Side-chain replacements in a minibinder against thioredoxin

The starting design is a 77-residue minibinder that lays two helices against a thioredoxin from the Terrabacteria group. All structures and effects described here are predictions from a structural model, plausible but unverified by measurement.

Target sequence: MVFSVSSISEKDFKQEVLASPVPVLVHFWAPWCGLCRFIDPLLLAFQAEWAGQVKLIGINADENLKLANTYRLTNLPTLLFFENGRVSHRLDGFKGRDDLRRLLENLMTERISA

Starting binder: DPELAEKRRQVRLFARHARLQLADVRELQRSLREGDPGDTPEDRAEKRHMLRIHIRVYRQNRRIAAEARRQVAALLA

Computed backbone of the complex, before any changes:
């Protein structure tokens, strides 16, 4: 996780996520979240596939309680897809890598078709 | 066997992460019970929210580890 996705904190959130010129997939994680670690290879592959078109940013929810509360997280991992400073999709509650892969594929298919 | 190796890795990963949470859960519970200097009502609400997420993720870690253990047993049968 530390080596796979760039992490930011609340102080950088406005500039890096809300003001981003490209869509941002925000990954809320925590050190004690096993599924968060388990999906790292998938997130790396996604980042490589969509480089330049989508920005992938991690946020440690355990160290950023205000953001976790603001976006009403109920579980981890939680992925929020930001477009033009607003959440357009929320991915949580998935069971593993295969489930998340399917959800990410559907998300990007919708964008291409729109 | 790559499938057996992967499932054994999942057992270790999720069991380890479930164990890592116990001290943090106890500290959040202590903080909410006893209070910390400077905590506002908003700070306590944020901690209660994080404690709920902690408990859900603990259960998630345990469920995934348990399922992976069953899959290891099935592969060895």
């Amino acid at each position: 996780m530390v080596f796979s996705v760039s992490s930011i904190s609340e102080k950088d959130f406005k500039q890096e996520v809300l003001a981003s010129p490209v869509p941002v997939l925000v990954h809320f994680w925590a050190p004690w979240c096993g599924l968060c670690r388990f999906i790292d290879p998938l997130l790396l592959a996604f980042q490589a596939e969509w480089a330049g078109q989508v920005k992938l940013i991690g946020i440690n929810a355990d160290e950023n309680l205000k953001l976790a509360n603001t976006y009403r997280l109920t579980n981890l991992p939680t992925l929020l897809f930001f477009e033009n400073g607003r959440v357009s999709h929320r991915l949580d509650g998935f069971k593993g890598r295969d489930d998340l892969r399917r959800l990410l594929e559907n998300l990007m298919t919708e964008r291409i078709s729109a | 066997d790559p499938e057996l190796a992967e499932k054994r890795r999942q057992v270790r990963l999720f069991a380890r992460h479930a164990r890592l949470q116990l001290a943090d859960v106890r500290e959040l519970q202590r903080s909410l019970r006893e209070g910390d200097p400077g905590d506002t009502p908003e700070d306590r609400a944020e901690k209660r929210h994080m404690l709920r997420i902690h408990i859900r993720v603990y259960r998630q870690n345990r469920r995934i580890a348990a399922e992976a253990r069953r899959q290891v047993a099935a592969l060895l049968a």

Both helices meet the target's Trp32 loop. On the binder's first helix, Gln10, Leu13 and Phe14 also cover target Phe38, and Glu6 forms a salt bridge with target Arg97. The second helix runs past target Leu65 and Asn69 and along the loop from Leu73 to Leu76. Each mutant is made from the running best, initially this design, and compared with it.

1. What does valine in place of Asp24, on the first helix, do? Prediction: Affinity decreases sharply in the model. Asp24 lies close to the like charge of target Asp62, and valine removes that repulsion, yet the mutant finds no reliable pose. Its β-branched side chain, generally unfavorable in helices, may be the cause.

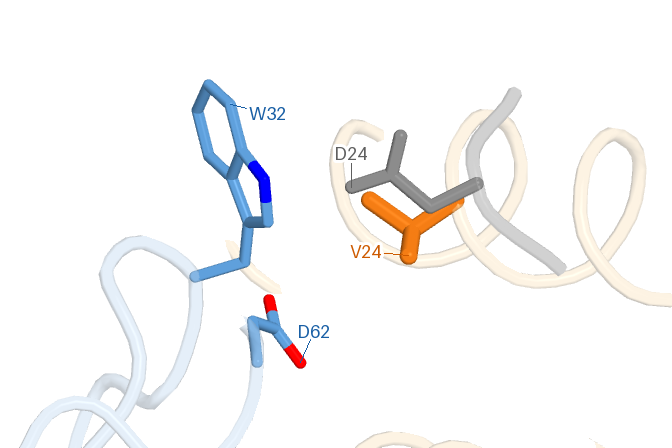
Valine (orange) in place of Asp24 (gray), with target Trp32 and Asp62 in blue. Here and below, any dashes link polar atoms that lie close in one sampled model; the discussion ignores those that don't recur across predictions.

2. How does tyrosine in place of Gln21 fare? Prediction: There is a large decrease in predicted affinity. Gln21 rests against target Trp32 from the first helix, whereas the mutant cannot be placed with confidence. The space beside the indole is probably too tight for another ring.

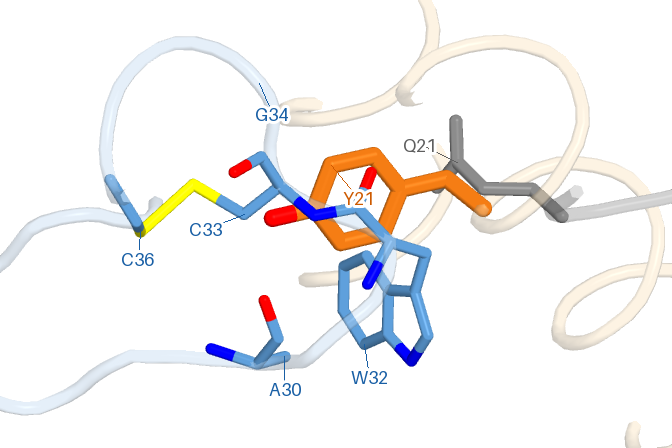
Tyrosine in place of Gln21, overlaid on the earlier pose near target Trp32, Cys33 and Gly34.

3. What follows from methionine in place of Ile53, on the second helix? Prediction: Modelled affinity is about the same, and isoleucine stays. Isoleucine touches every target residue from Leu73 to Leu76, while methionine reaches only Leu73 and Thr74. Binder Met50 also leaves target Ala61, so a little of this packing appears dispensable.

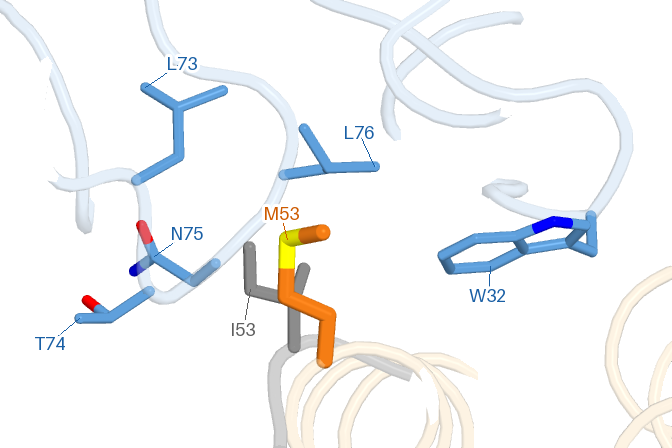
Methionine in place of Ile53, beside target Trp32 and Leu73 through Leu76.

4. What happens with alanine in place of Gln21 and arginine in place of Glu42? Prediction: Computed affinity increases, and both replacements enter the running best. Ala21 still touches target Trp32, which gains packing from binder Leu20 and Ile53 and a hydrogen bond from Asp24, although Met50 loses target Ala61. On the second helix, Glu42 only grazes target Lys66, and Arg42 has no lasting partner. A smaller residue 21 may let the helices settle around the indole, but neither replacement is tested alone.

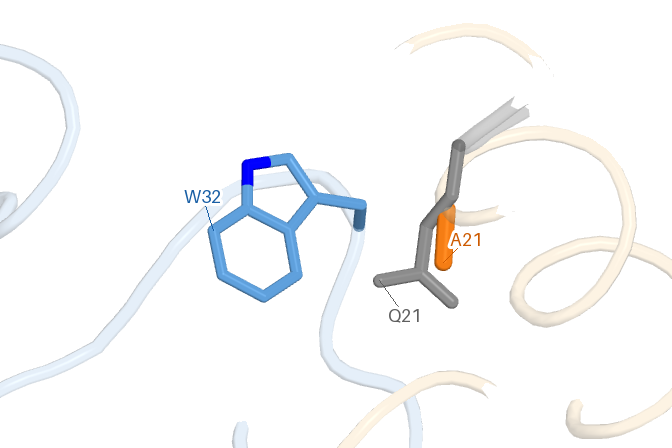
Alanine in place of Gln21, next to target Trp32.

5. What about tyrosine in place of His54 with valine in place of Ile64, both on the second helix? Prediction: Expected affinity decreases greatly, and no dependable pose remains. In the running best, His54 packs against target Trp32 and hydrogen-bonds to it, while Ile64 merely brushes target Lys95. Crowding by tyrosine is plausible, though the two effects cannot be separated.

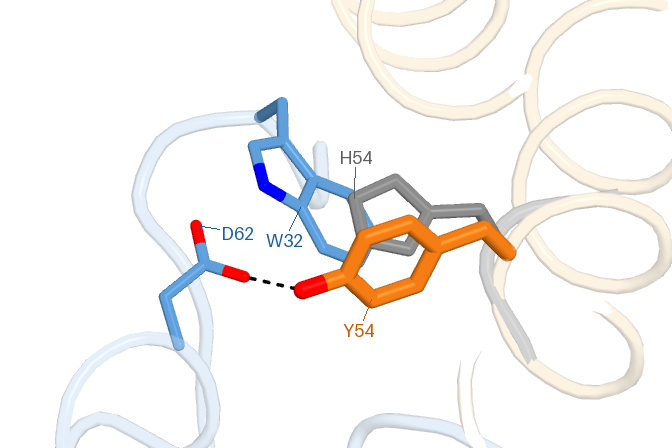
Tyrosine in place of His54, with target Trp32 and Asp62.

6. How does the binder respond to tyrosine in place of Arg56? Prediction: Its computed affinity decreases steeply. Arg56, on the second helix, lies against target Asn75 in the running best; with tyrosine, the binder's placement is uncertain. The flexible, charged arginine may suit this loop better, but the contacts do not establish why.

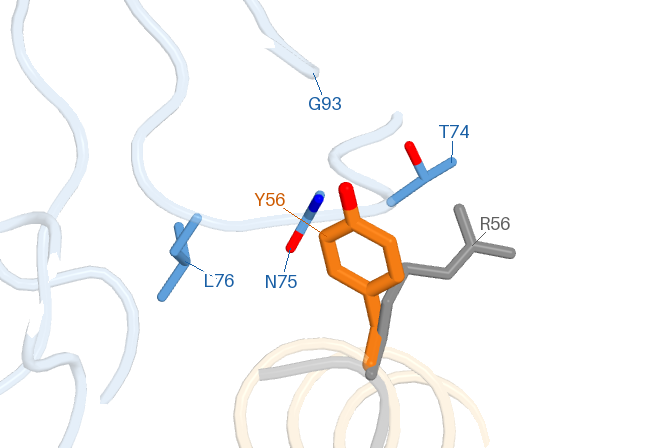
Tyrosine in place of Arg56, overlaid on the earlier pose by target Thr74, Asn75 and Leu76.

7. What is the effect of lysine in place of Asp24? Prediction: Modelled affinity increases, and Lys24 is carried forward. Aspartate hydrogen-bonds to target Trp32 but faces the negative Asp62, whereas lysine lies along Trp32 and forms a salt bridge with Asp62. Binder His54 gains a hydrogen bond to Asp62 and Met50 regains target Ala61, while Met50 and Ile53 lose Trp32. Given the valine result, supplying the opposite charge seems to matter more than simply removing the acid.

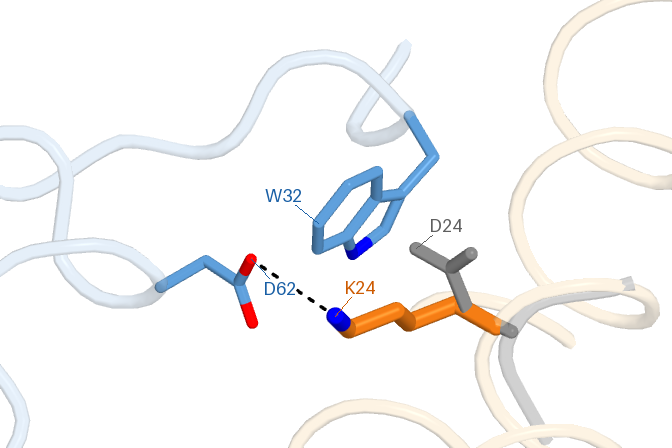
Lysine in place of Asp24, with target Trp32 and Asp62.

8. What does arginine in place of Gln60, on the second helix, do? Prediction: The mutant shows a large decrease in expected affinity. Both residues touch target Leu35 and hydrogen-bond to the backbone of Leu76, so the contacts leave the loss unexplained. A bulkier, charged group may be costly between these leucines.

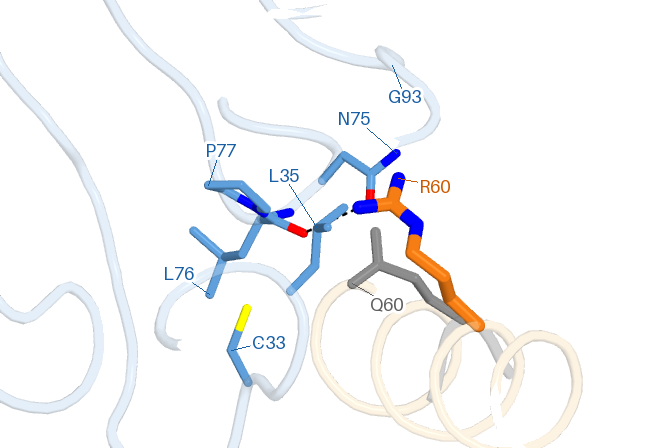
Arginine in place of Gln60, near target Leu35, Leu76 and Pro77.

9. How does tyrosine in place of Phe14, on the first helix, compare? Prediction: Affinity is computed to decrease sharply. Phenylalanine covers target Gly34, Leu35 and Phe38, but tyrosine loses Phe38. Binder Leu13 loses it too, and the salt bridge from Glu6 to target Arg97 disappears. The added hydroxyl probably fits this nonpolar patch poorly and shifts the helix.

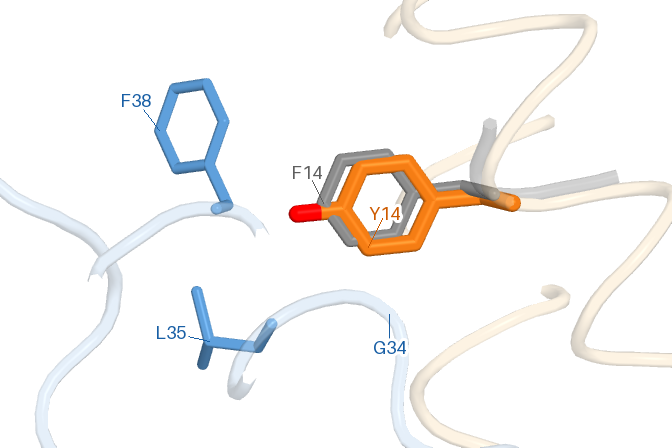
Tyrosine in place of Phe14, beside target Gly34, Leu35 and Phe38.

10. What happens with leucine in place of Gln60? Prediction: Modelled affinity decreases greatly. Leucine keeps the contact with target Leu35 but cannot hydrogen-bond to the Leu76 backbone. Together with the arginine mutant, this suggests that the site needs a hydrogen-bond donor that is also neutral and modest in size.

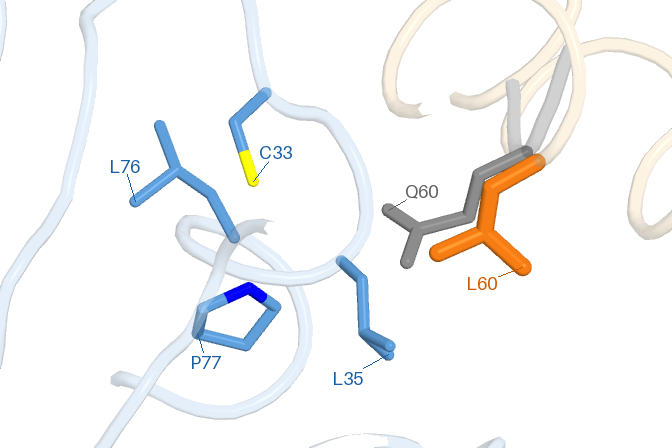
Leucine in place of Gln60, among target Cys33, Leu35, Leu76 and Pro77.

11. What follows from isoleucine in place of Leu20, on the first helix? Prediction: A steep decrease in predicted affinity results. Either isomer touches target Trp32, so the contacts offer no explanation. Branching nearer the backbone may strain the helix or alter its fit against the indole.

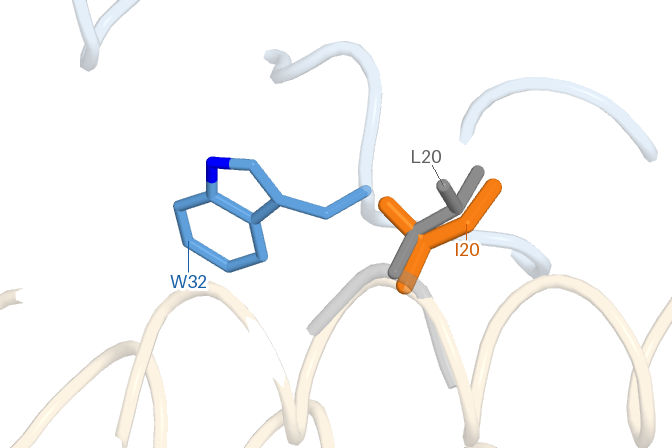
Isoleucine in place of Leu20, next to target Trp32.

12. How does alanine in place of His54 fare? Prediction: Computed affinity increases greatly, making this mutant the running best. Alanine gives up hydrogen bonds to target Trp32 and Asp62 yet still touches Trp32. New packing appears between binder Lys24 and target Asp62, binder Glu46 and target Lys66, and binder His49 and target Ala68. A small, helix-favoring residue seems to allow a closer fit that outweighs the lost bonds.

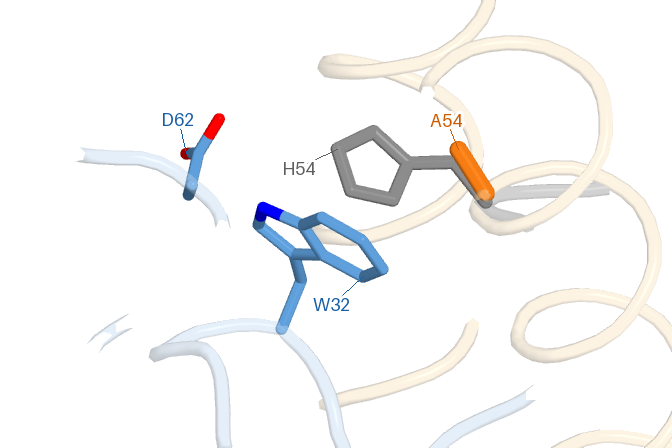
Alanine in place of His54, with target Trp32 and Asp62.

13. What about tryptophan in place of both Glu46 and Arg56, on the second helix? Prediction: Expected affinity is essentially unchanged, and neither is kept. Trp46 adds target Asn69 to glutamate's contacts with Leu65 and Lys66. Trp56 rests on target Asn75, giving up arginine's packing and backbone hydrogen bond at Thr74. A gain and a loss may cancel, or both replacements may matter little.

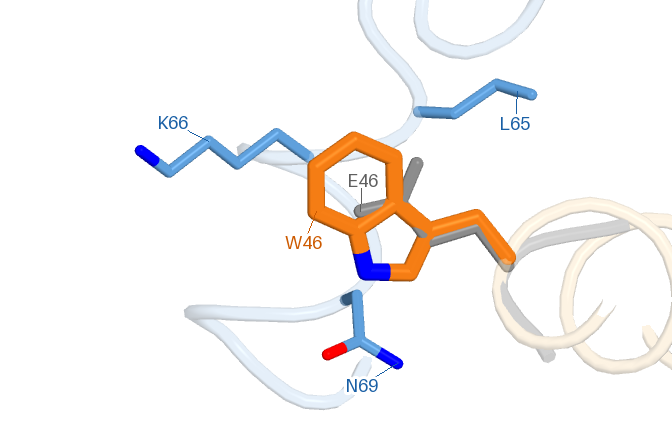
Tryptophan in place of Glu46, by target Leu65, Lys66 and Asn69.

14. What does glutamine in place of Leu20 do? Prediction: Modelled affinity holds about level, and leucine stays. Glutamine lies against target Trp32 as leucine does. Since a polar residue is tolerated where isoleucine is not, shape probably counts for more here than hydrophobicity.

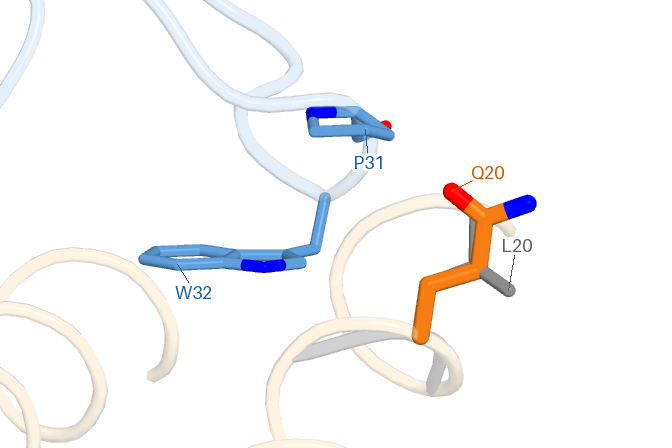
Glutamine in place of Leu20, near target Pro31 and Trp32.

15. What is the effect of phenylalanine in place of Val57, on the second helix? Prediction: Affinity is expected to decrease sharply. Valine nestles among target Trp32, Cys33 and Leu76, while the mutant has no convincing bound arrangement. The ring likely overfills this hollow.

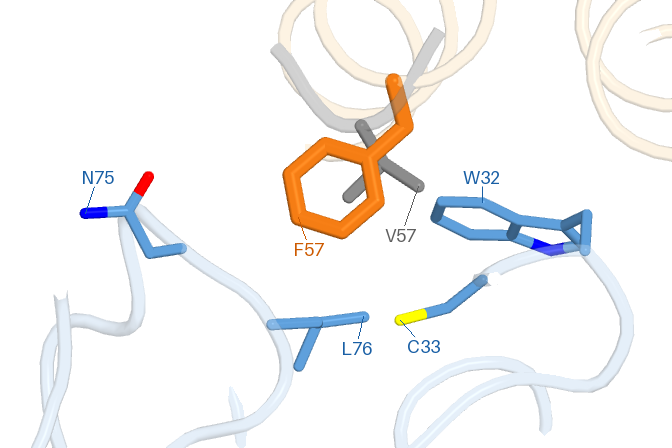
Phenylalanine in place of Val57, among target Trp32, Cys33, Asn75 and Leu76.

16. How does aspartate in place of Glu46 compare? Prediction: There is little change in computed affinity, and glutamate is retained. The shorter acid keeps target Leu65 but no longer reaches Lys66, a contact that apparently contributes little.

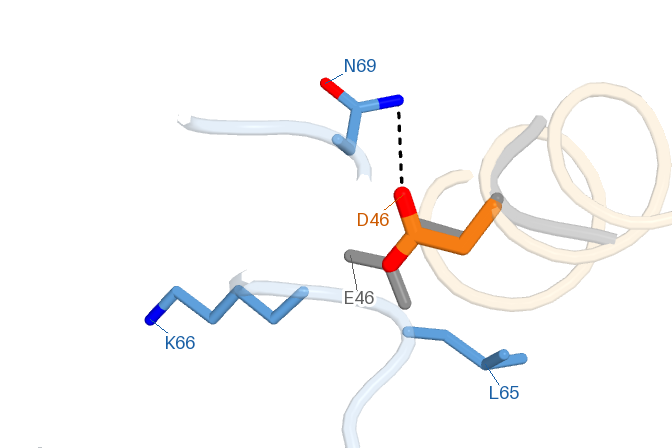
Aspartate in place of Glu46, by target Leu65, Lys66 and Asn69.

The best design overall is mutant 12, which carries Ala21, Lys24, Arg42 and Ala54. Its predicted affinity is far higher than that of the starting design, and its interface is modelled with confidence.

Final binder: DPELAEKRRQVRLFARHARLALAKVRELQRSLREGDPGDTPRDRAEKRHMLRIAIRVYRQNRRIAAEARRQVAALLA

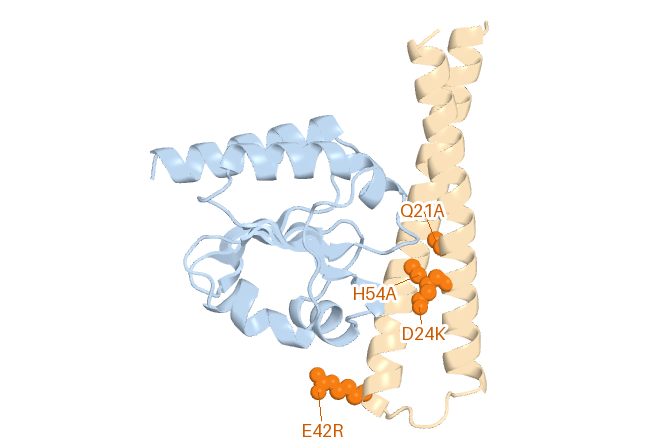
The final complex, with the target pale blue, the binder pale orange and side chains that differ from the start as orange spheres.

The predictions favor a binder that closely surrounds target Trp32 without crowding it. That means alanine at binder position 54, a compact valine at 57, leucine or glutamine at 20, and probably a small residue at 21. They also favor lysine at 24 opposite target Asp62, phenylalanine at 14 on the patch around target Phe38, and glutamine at 60 to bond with the target's Leu76 backbone. Binder His17, His49, Met50 and Asn61 supply further packing or backbone hydrogen bonds, though none is varied here. Position 46 appears tolerant, and 53 accepts methionine as well as isoleucine.

The predictions disfavor large rings at 21 and 57, and probably at 54, along with β-branched residues at 20 and 24, tyrosine at 14 or 56, and arginine or leucine at 60.